# A minibinder against a bacterial TIGR00725 family protein

The surface we are looking at belongs to a bacterial TIGR00725 family protein: a largely hydrophobic stretch of strands, flanked by helices and loops. Our 75-residue binder covers it with two strands and two helices.

Target: MLSLSQEGGVRGVIGVIGESAFSDPAHDALAEEVGRRIAASGCALICGGLGGVMEAAARGAREAGGVTIGVLPGPTRAEANPHIDIAIGGGYGTLAEIGHALRHGKPVVGLRTWEAARGGDRAPITVVETAEDAVRAALRAASR

Starting binder: MNIAFIFIANPKATEDELRASVEGLRSLIRQAKRRLGLEVSGVIILVPDPDEESEEIQAELERLAEEVLRDEVNS

Predicted structure:
């Protein structure tokens, strides 16, 4: 991978986090759908690159043709789940390529029935119940 | 560049698991800013299969996420 902003046109970046291990297939399927919708929206997925929610979301994004980025605690890919395209750790990796590609992106998300206060220098916190709503809310928040 | 994180909550998380996930969020927000120049300006909480038992976990997670965002804006 040379650059996220080149021919494929990454419109933005959305992060995913959650528990690193789970046994509930419904949670796995939801995370996978979130990843799929991030990719379908033209966004790269960024996560900690570990298992569980992050692995399922990366899998969904990859299967939908999206780009996945892992920000790992160590200097190697050894800890990254198999669905990470670009791993960032220590002083290694492709930070310059990723930084160049991500310079123009911007999405944001979180949804429940609560409404969070907004300031000029931060986005609201929103809680949602579906992957589609999560990604839609993220794109709306980023567009402000 | 501004980005957001979707936090997929486990409605049956133990207190220790919730705390670990929130610290993971904090770490990723810091690393995204520091290493990639990405400003995290929002956290989206997605709750699979919410029920009345999950309401307290959701409220705690929202409070912790707000604290994390506030801390990282001030740094």

Every structure and outcome here is computed, with the predicted interface as the basis for judgment; nothing is measured. Each mutant is compared with the baseline, the best design so far. I give binder residues by position, so names like I17 always belong to the target.

## The helices and the first strand

We begin with E to R at position 62, which rests on V127, and V to L at 73, which has no stable contact. In this binder, the pair is predicted to boost binding. The arginine packs against I125 and hydrogen-bonds to its backbone, the leucine reaches A123, and position 43 gains backbone bonds to P124 and T126. That strand edge seems better secured, and both edits enter the baseline.

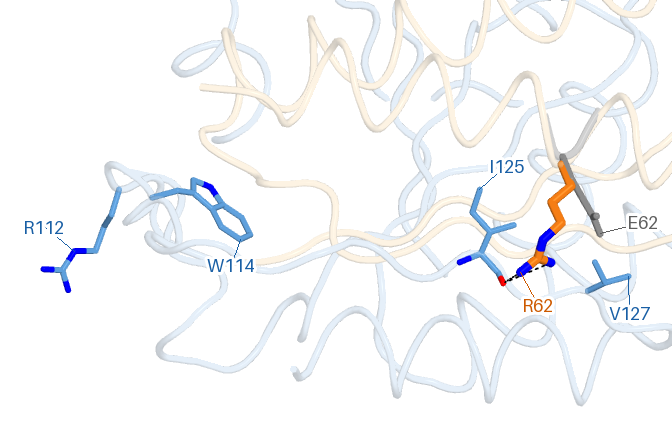
E to R at 62 near I125 and V127, with the old side chain gray, the new one orange and target residues blue. In every panel, a dashed line is a polar contact in that particular model; only those that persist from model to model count as bonds in the text.

Next come E to P at 17, close to the like-charged E19, and L to R at 28, which lies against I17, C47, G48 and V71. For this variant, the interface is predicted to bind far worse. No reliable pose emerges. Burying a charge among hydrophobic residues could be responsible, as could a proline in the helix.

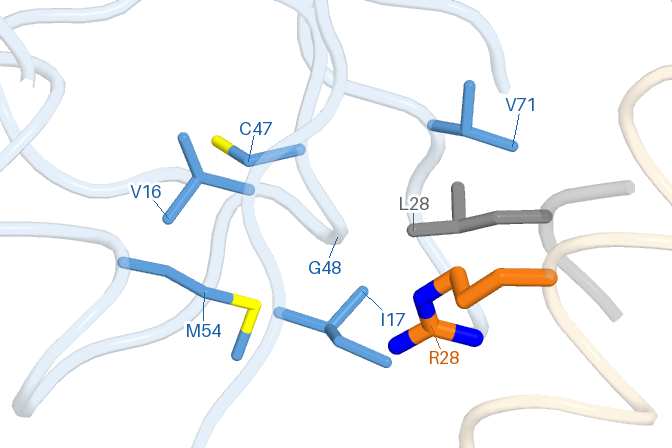
L to R at 28, with I17, C47, G48 and V71.

Now take I to V at 3, on V13 and I14; S to Q at 21, grazing I17, G18 and E19; S to R at 27, without a lasting contact; and I to V at 44, against V128, A134, A137 and A138. With these applied, predicted binding is enhanced. The valines keep their partners, while glutamine packs on G18 and E19 and arginine on P73. Longer reach from the first helix may help. All four carry forward.

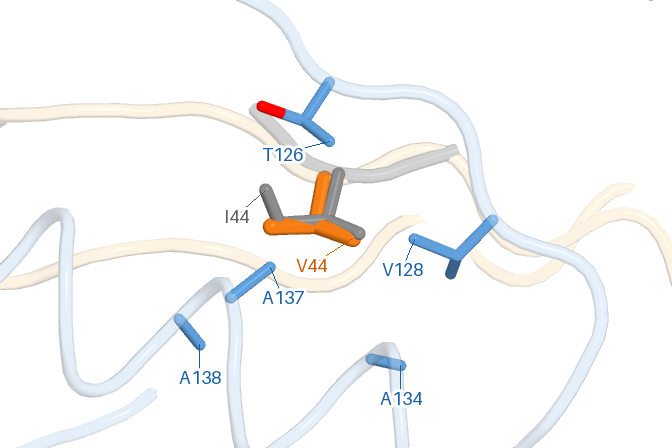
I to V at 44, with V128, A134, A137 and A138.

We try M to N at 1, brushing G12, V13 and L111, and L to F at 36, on I88 and I98. Here is the computed call: binding is up. Asparagine makes only glancing contacts, but phenylalanine meets L2, I69 and I88, plausibly filling that hydrophobic patch better. Both join the baseline.

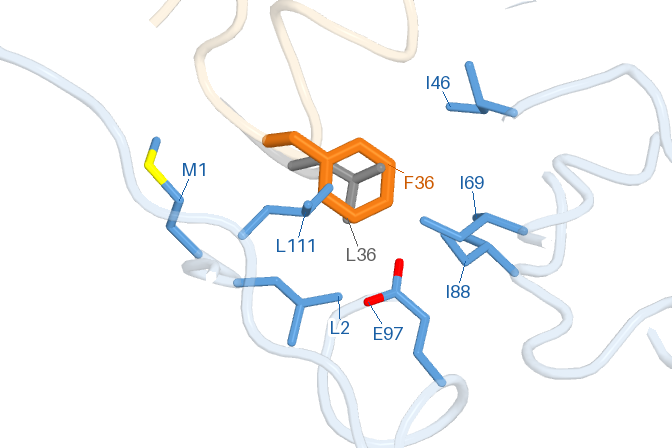
L to F at 36, with L2, I69 and I88.

## The strand pairings and their neighbors

Consider V to A at 43, backbone-bonded to P124 and T126, and I to L at 45, which bonds to T126 and V128 and packs on I125 and V127. The edits sharply reduce predicted binding. The P124 bond and that I125 contact disappear. Both original residues are beta-branched, a shape that favors strands, so the pairing may loosen without them.

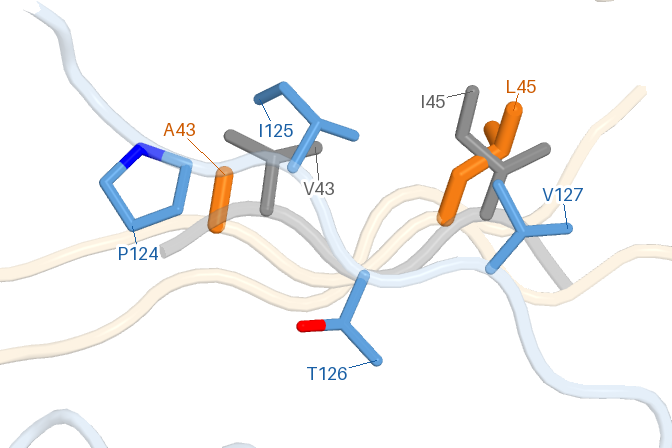
V to A at 43 and I to L at 45, along P124 through V127.

Then we have Q to M at 21, on G18 and E19, and Q to E at 58, on V127. The modelled interface binds far worse. Both residues keep the same partners, so the contacts do not explain the drop.

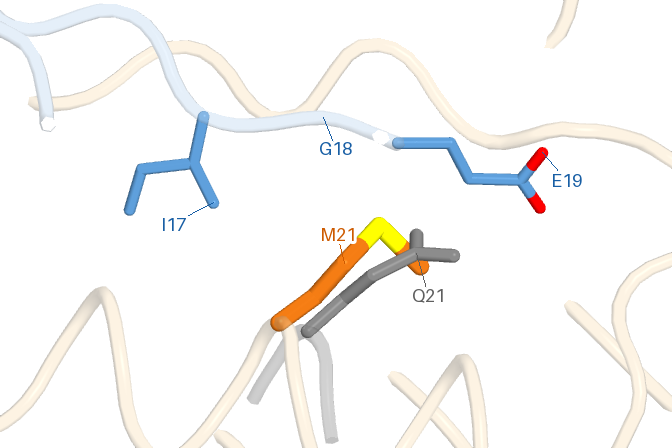
Q to M at 21, beside G18 and E19.

This mutant combines L to T at 28, by now on I17, C47 and V71, with I to P at 45, paired with T126 and V128. Binding is expected to be greatly reduced. The pose shifts, threonine retains only I17, and proline holds no steady contact. Lacking a backbone NH, proline probably disrupts the strand pairing.

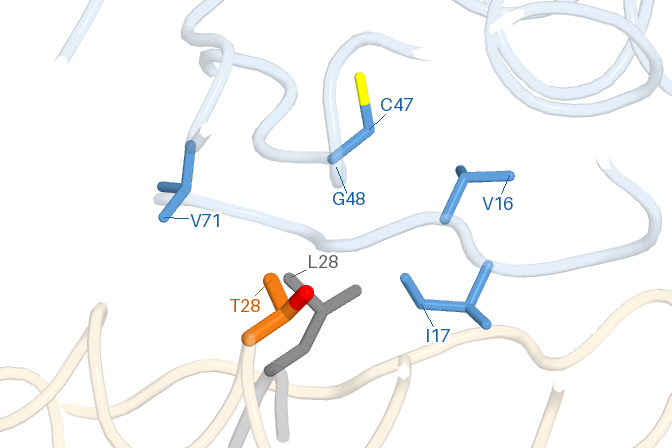
L to T at 28, with I17, C47 and V71.

Here we make N to D at 2, touching A142 and R144; A to V at 4, against A138 and A142; I to M at 6, among I14, V34, A134, V135 and A138; and V to L at 44, on V128, A134, A137 and A138. The prediction: binding is far down. The binder finds no dependable placement. Three edits enlarge or lengthen side chains facing the same target helix, which suggests crowding.

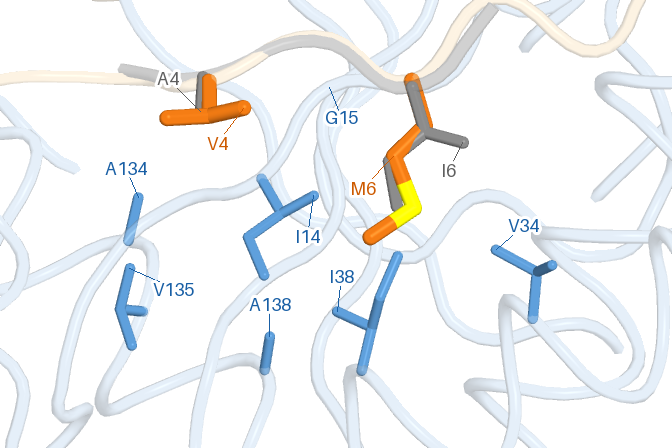
A to V at 4 and I to M at 6, with I14, V34, A134 and A138.

## The loops and the helix face

Now come N to R at 2, which touches A142 and bonds to the R144 backbone, and S to G at 41, bonded to the A141 backbone. Together they boost predicted binding. Arginine packs on A117 and A142 and makes a backbone bond to A142, while glycine loses its bond and position 38 gains W114. The added packing may outweigh having a like charge near R144. This becomes the baseline.

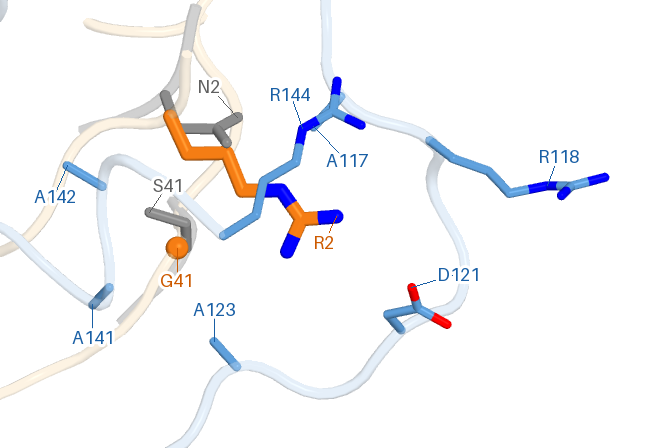
N to R at 2 and S to G at 41, with A117, A141, A142 and R144.

Take R to V at 27, now resting on V71, and V to F at 43, paired with P124 and T126. This interface is computed to bind worse. Phenylalanine keeps the pairing and adds I125, but valine scarcely reaches V71, which may be the cost.

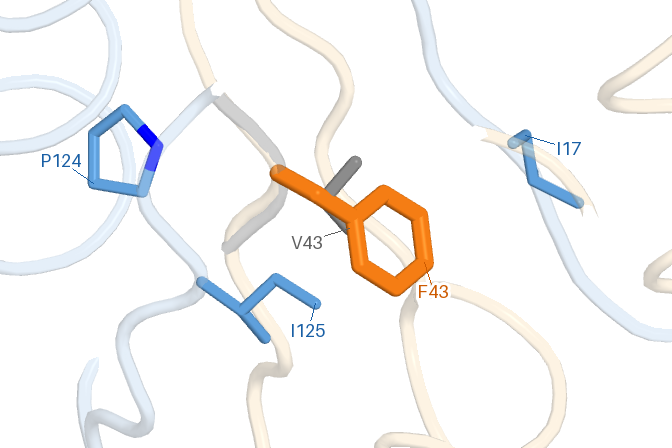
V to F at 43, beside P124 and I125.

Next are I to P at 8, which bonds to the I17 backbone and packs among V16, A31, V34 and V53, and E to R at 66, on I125. With these applied, predicted binding is severely reduced. No credible pose results. Proline again lands in a paired strand, a likely cause, though the arginine may contribute.

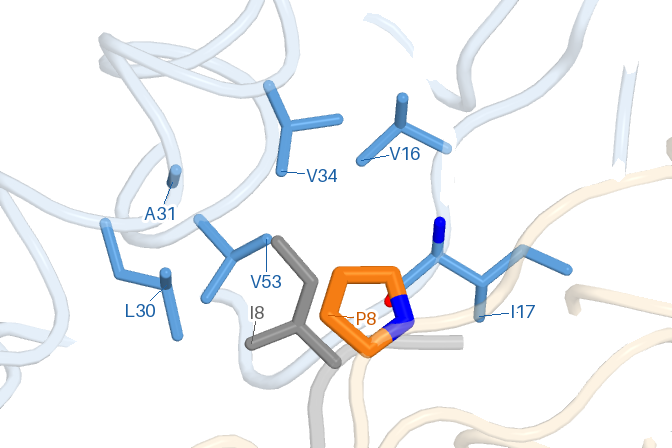
I to P at 8, laid onto the baseline's pose, with V16, I17, V34 and V53.

We also try I to L at 8, in that same pocket, with N to L at 10, hydrogen-bonded to E19. The computed call: binding is down a long way. Position 8 trades V16 and V34 for L30, and position 10 touches E19 and H27 without the hydrogen bond. Pocket shape and a polar partner for E19 may both matter.

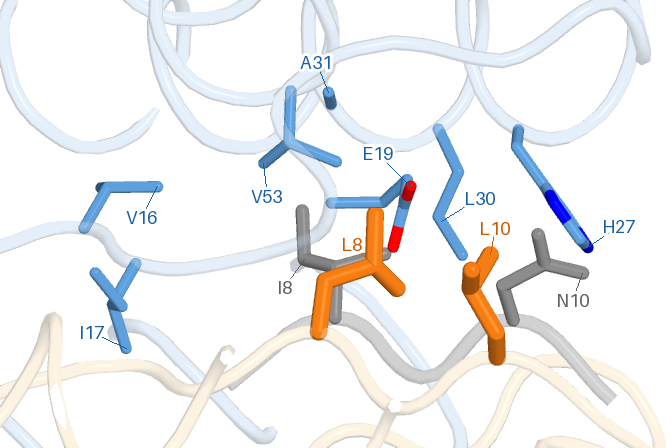
I to L at 8 and N to L at 10, with V16, E19, L30 and V53.

Back on the first helix, we make R to K at 27, on V71, and R to M at 35, on I88. The pair is expected to reduce binding. Methionine keeps I88 and gains a backbone bond to L2, but lysine has no persistent contact. Positive charge alone seems insufficient at 27.

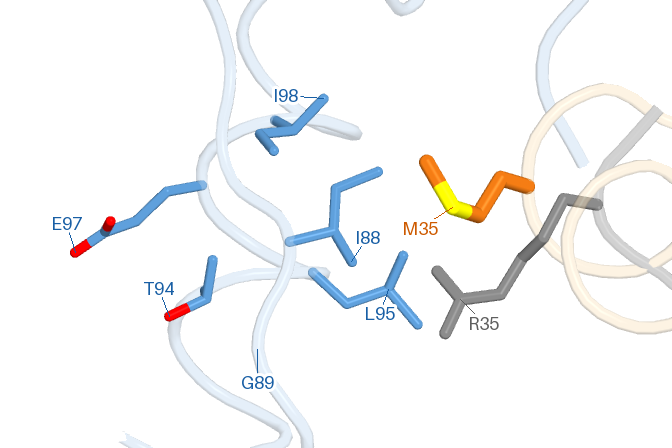
R to M at 35, near I88.

Now consider Q to V at 31, on V71, and R to V at 35, on I88. The modelled interface binds worse. Position 31 adds Y92, but 35 only skims I88, and 38 loses W114. Valine is short and a poor helix former, and either property could hurt.

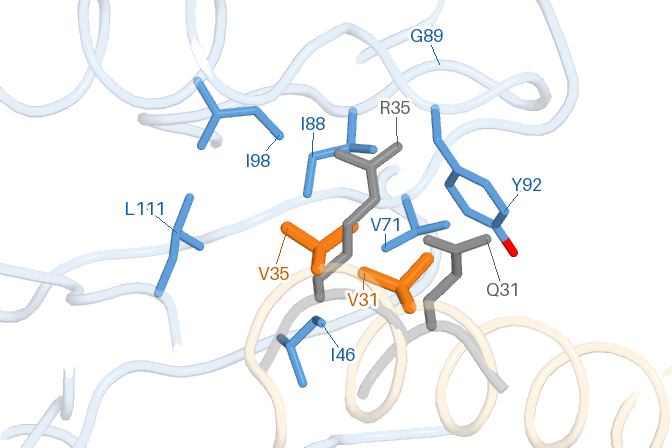
Q to V at 31 and R to V at 35, with V71, I88 and Y92.

Two edits restore starting residues: N to M at 1, which now bonds to the R11 backbone and packs on W114, and R to S at 27, on V71. Predicted binding is greatly reduced. Methionine touches G12 and W114 without the hydrogen bond, and serine loses V71. Either loss might account for it.

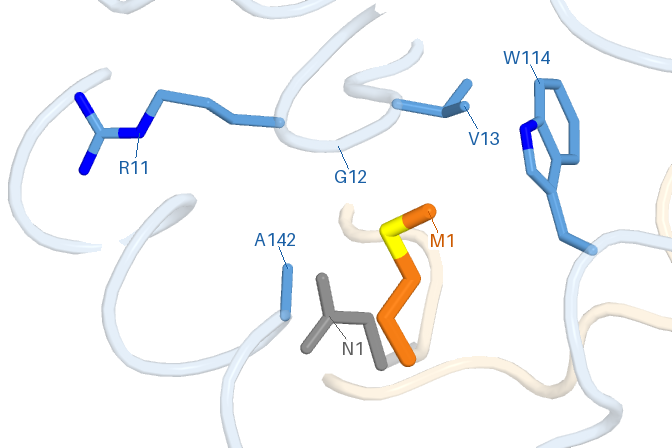
N to M at 1, with R11, G12 and W114.

## Side chains in and around the strands

This mutant has L to W at 25, on I17; R to N at 27, on V71; I to M at 45, on I125 and V127; and L to A at 46, against L30, V128, E129, T130 and A134. The computed call: binding is down steeply. Tryptophan and methionine keep their partners, while asparagine and alanine hardly touch theirs. Lost packing, especially at 46, is a plausible reason.

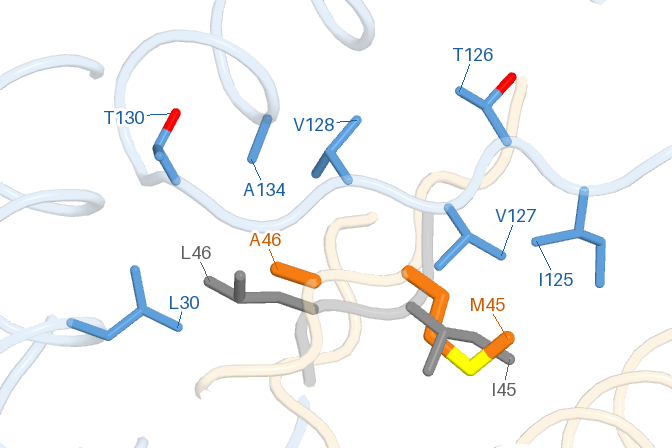
I to M at 45 and L to A at 46, with L30, I125, V127 and V128.

Take F to I at 7, on I17, and V to N at 47, backbone-bonded to V128. In this binder, the pair barely alters predicted binding. Both contacts survive, suggesting some freedom in these side chains. The baseline stays.

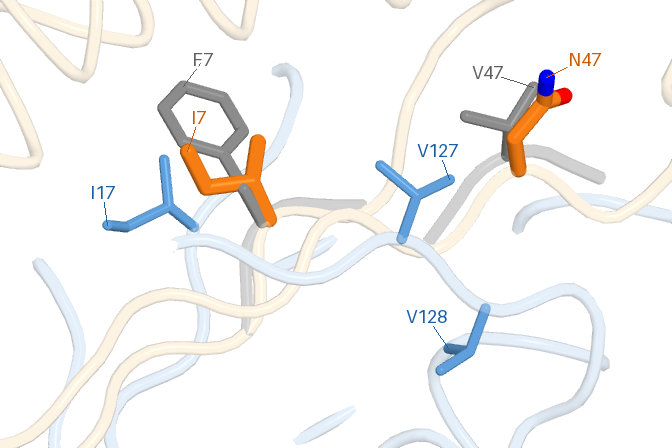
F to I at 7 and V to N at 47, with I17 and V128.

Then come L to F at 38, on V13 and W114, and L to I at 73, now just brushing D121. The interface is predicted to bind far worse. Phenylalanine keeps both partners and isoleucine grazes A123, so the contacts offer no clear explanation.

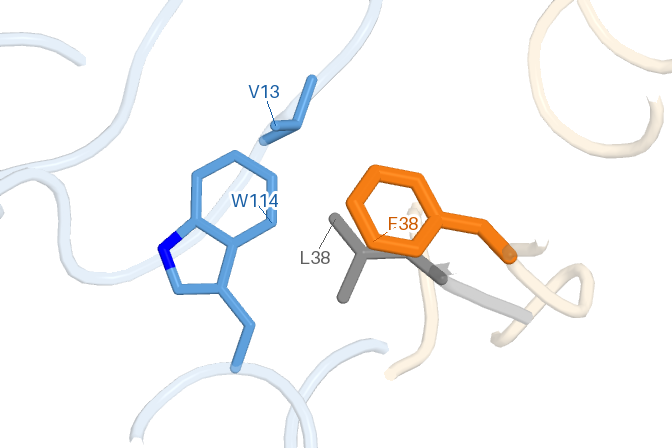
L to F at 38, with V13 and W114.

We try I to V at 6, among I14, V34, A134, V135 and A138, and I to V at 45, on I125 and V127. With both applied, expected binding is much reduced. Their backbone bonds remain, but 6 loses I14, V135 and A138, and 45 loses I125, as does the hydrogen bond from 62. Beta-branching apparently needs enough bulk behind it.

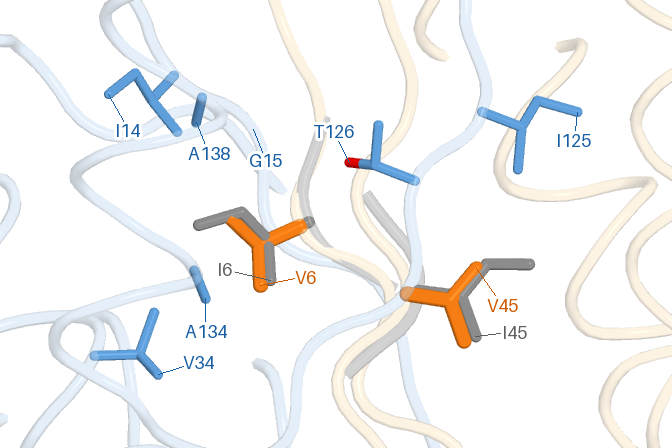
I to V at 6 and 45, with I14, V34, I125 and A138.

## The whole interface

The best design is the baseline reached with arginine at 2 and glycine at 41. It also carries the edits accepted at 1, 3, 21, 27, 36, 44, 62 and 73, and is predicted to bind far better than the start, with a confidently modelled interface.

Final binder: NRVAFIFIANPKATEDELRAQVEGLRRLIRQAKRRFGLEVGGVVILVPDPDEESEEIQAELRRLAEEVLRDELNS

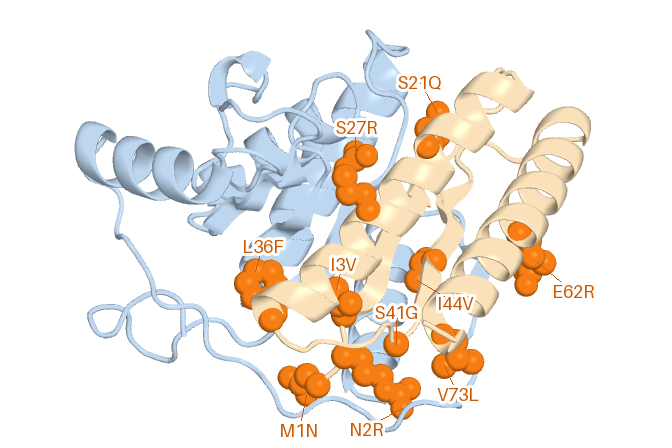
The final complex, with the target pale blue, the binder pale orange and side chains that differ from the start as orange spheres.

So what does this target want? Edits always come in groups here, so each single-position preference is an inference. The predictions favor two backbone pairings: positions 4, 6 and 8 with G15 and I17, and positions 43, 45 and 47 with P124, T126 and V128. They favor closely fitted hydrophobic side chains along those strands: isoleucine at 6, 8 and 45, alanine at 4, valine at 43 and 44, and leucine at 46.

Around that core, they favor leucine at 28 and 38, phenylalanine at 36, hydrogen-bonding asparagines at 1 and 10, glutamine at 21, and the long reach of arginine at 2, 27, 35 and 62. They argue against proline in the paired strands, charge at 28, extra bulk facing A134 and A138, and trimming or reshaping the isoleucines, even when the swap looks conservative.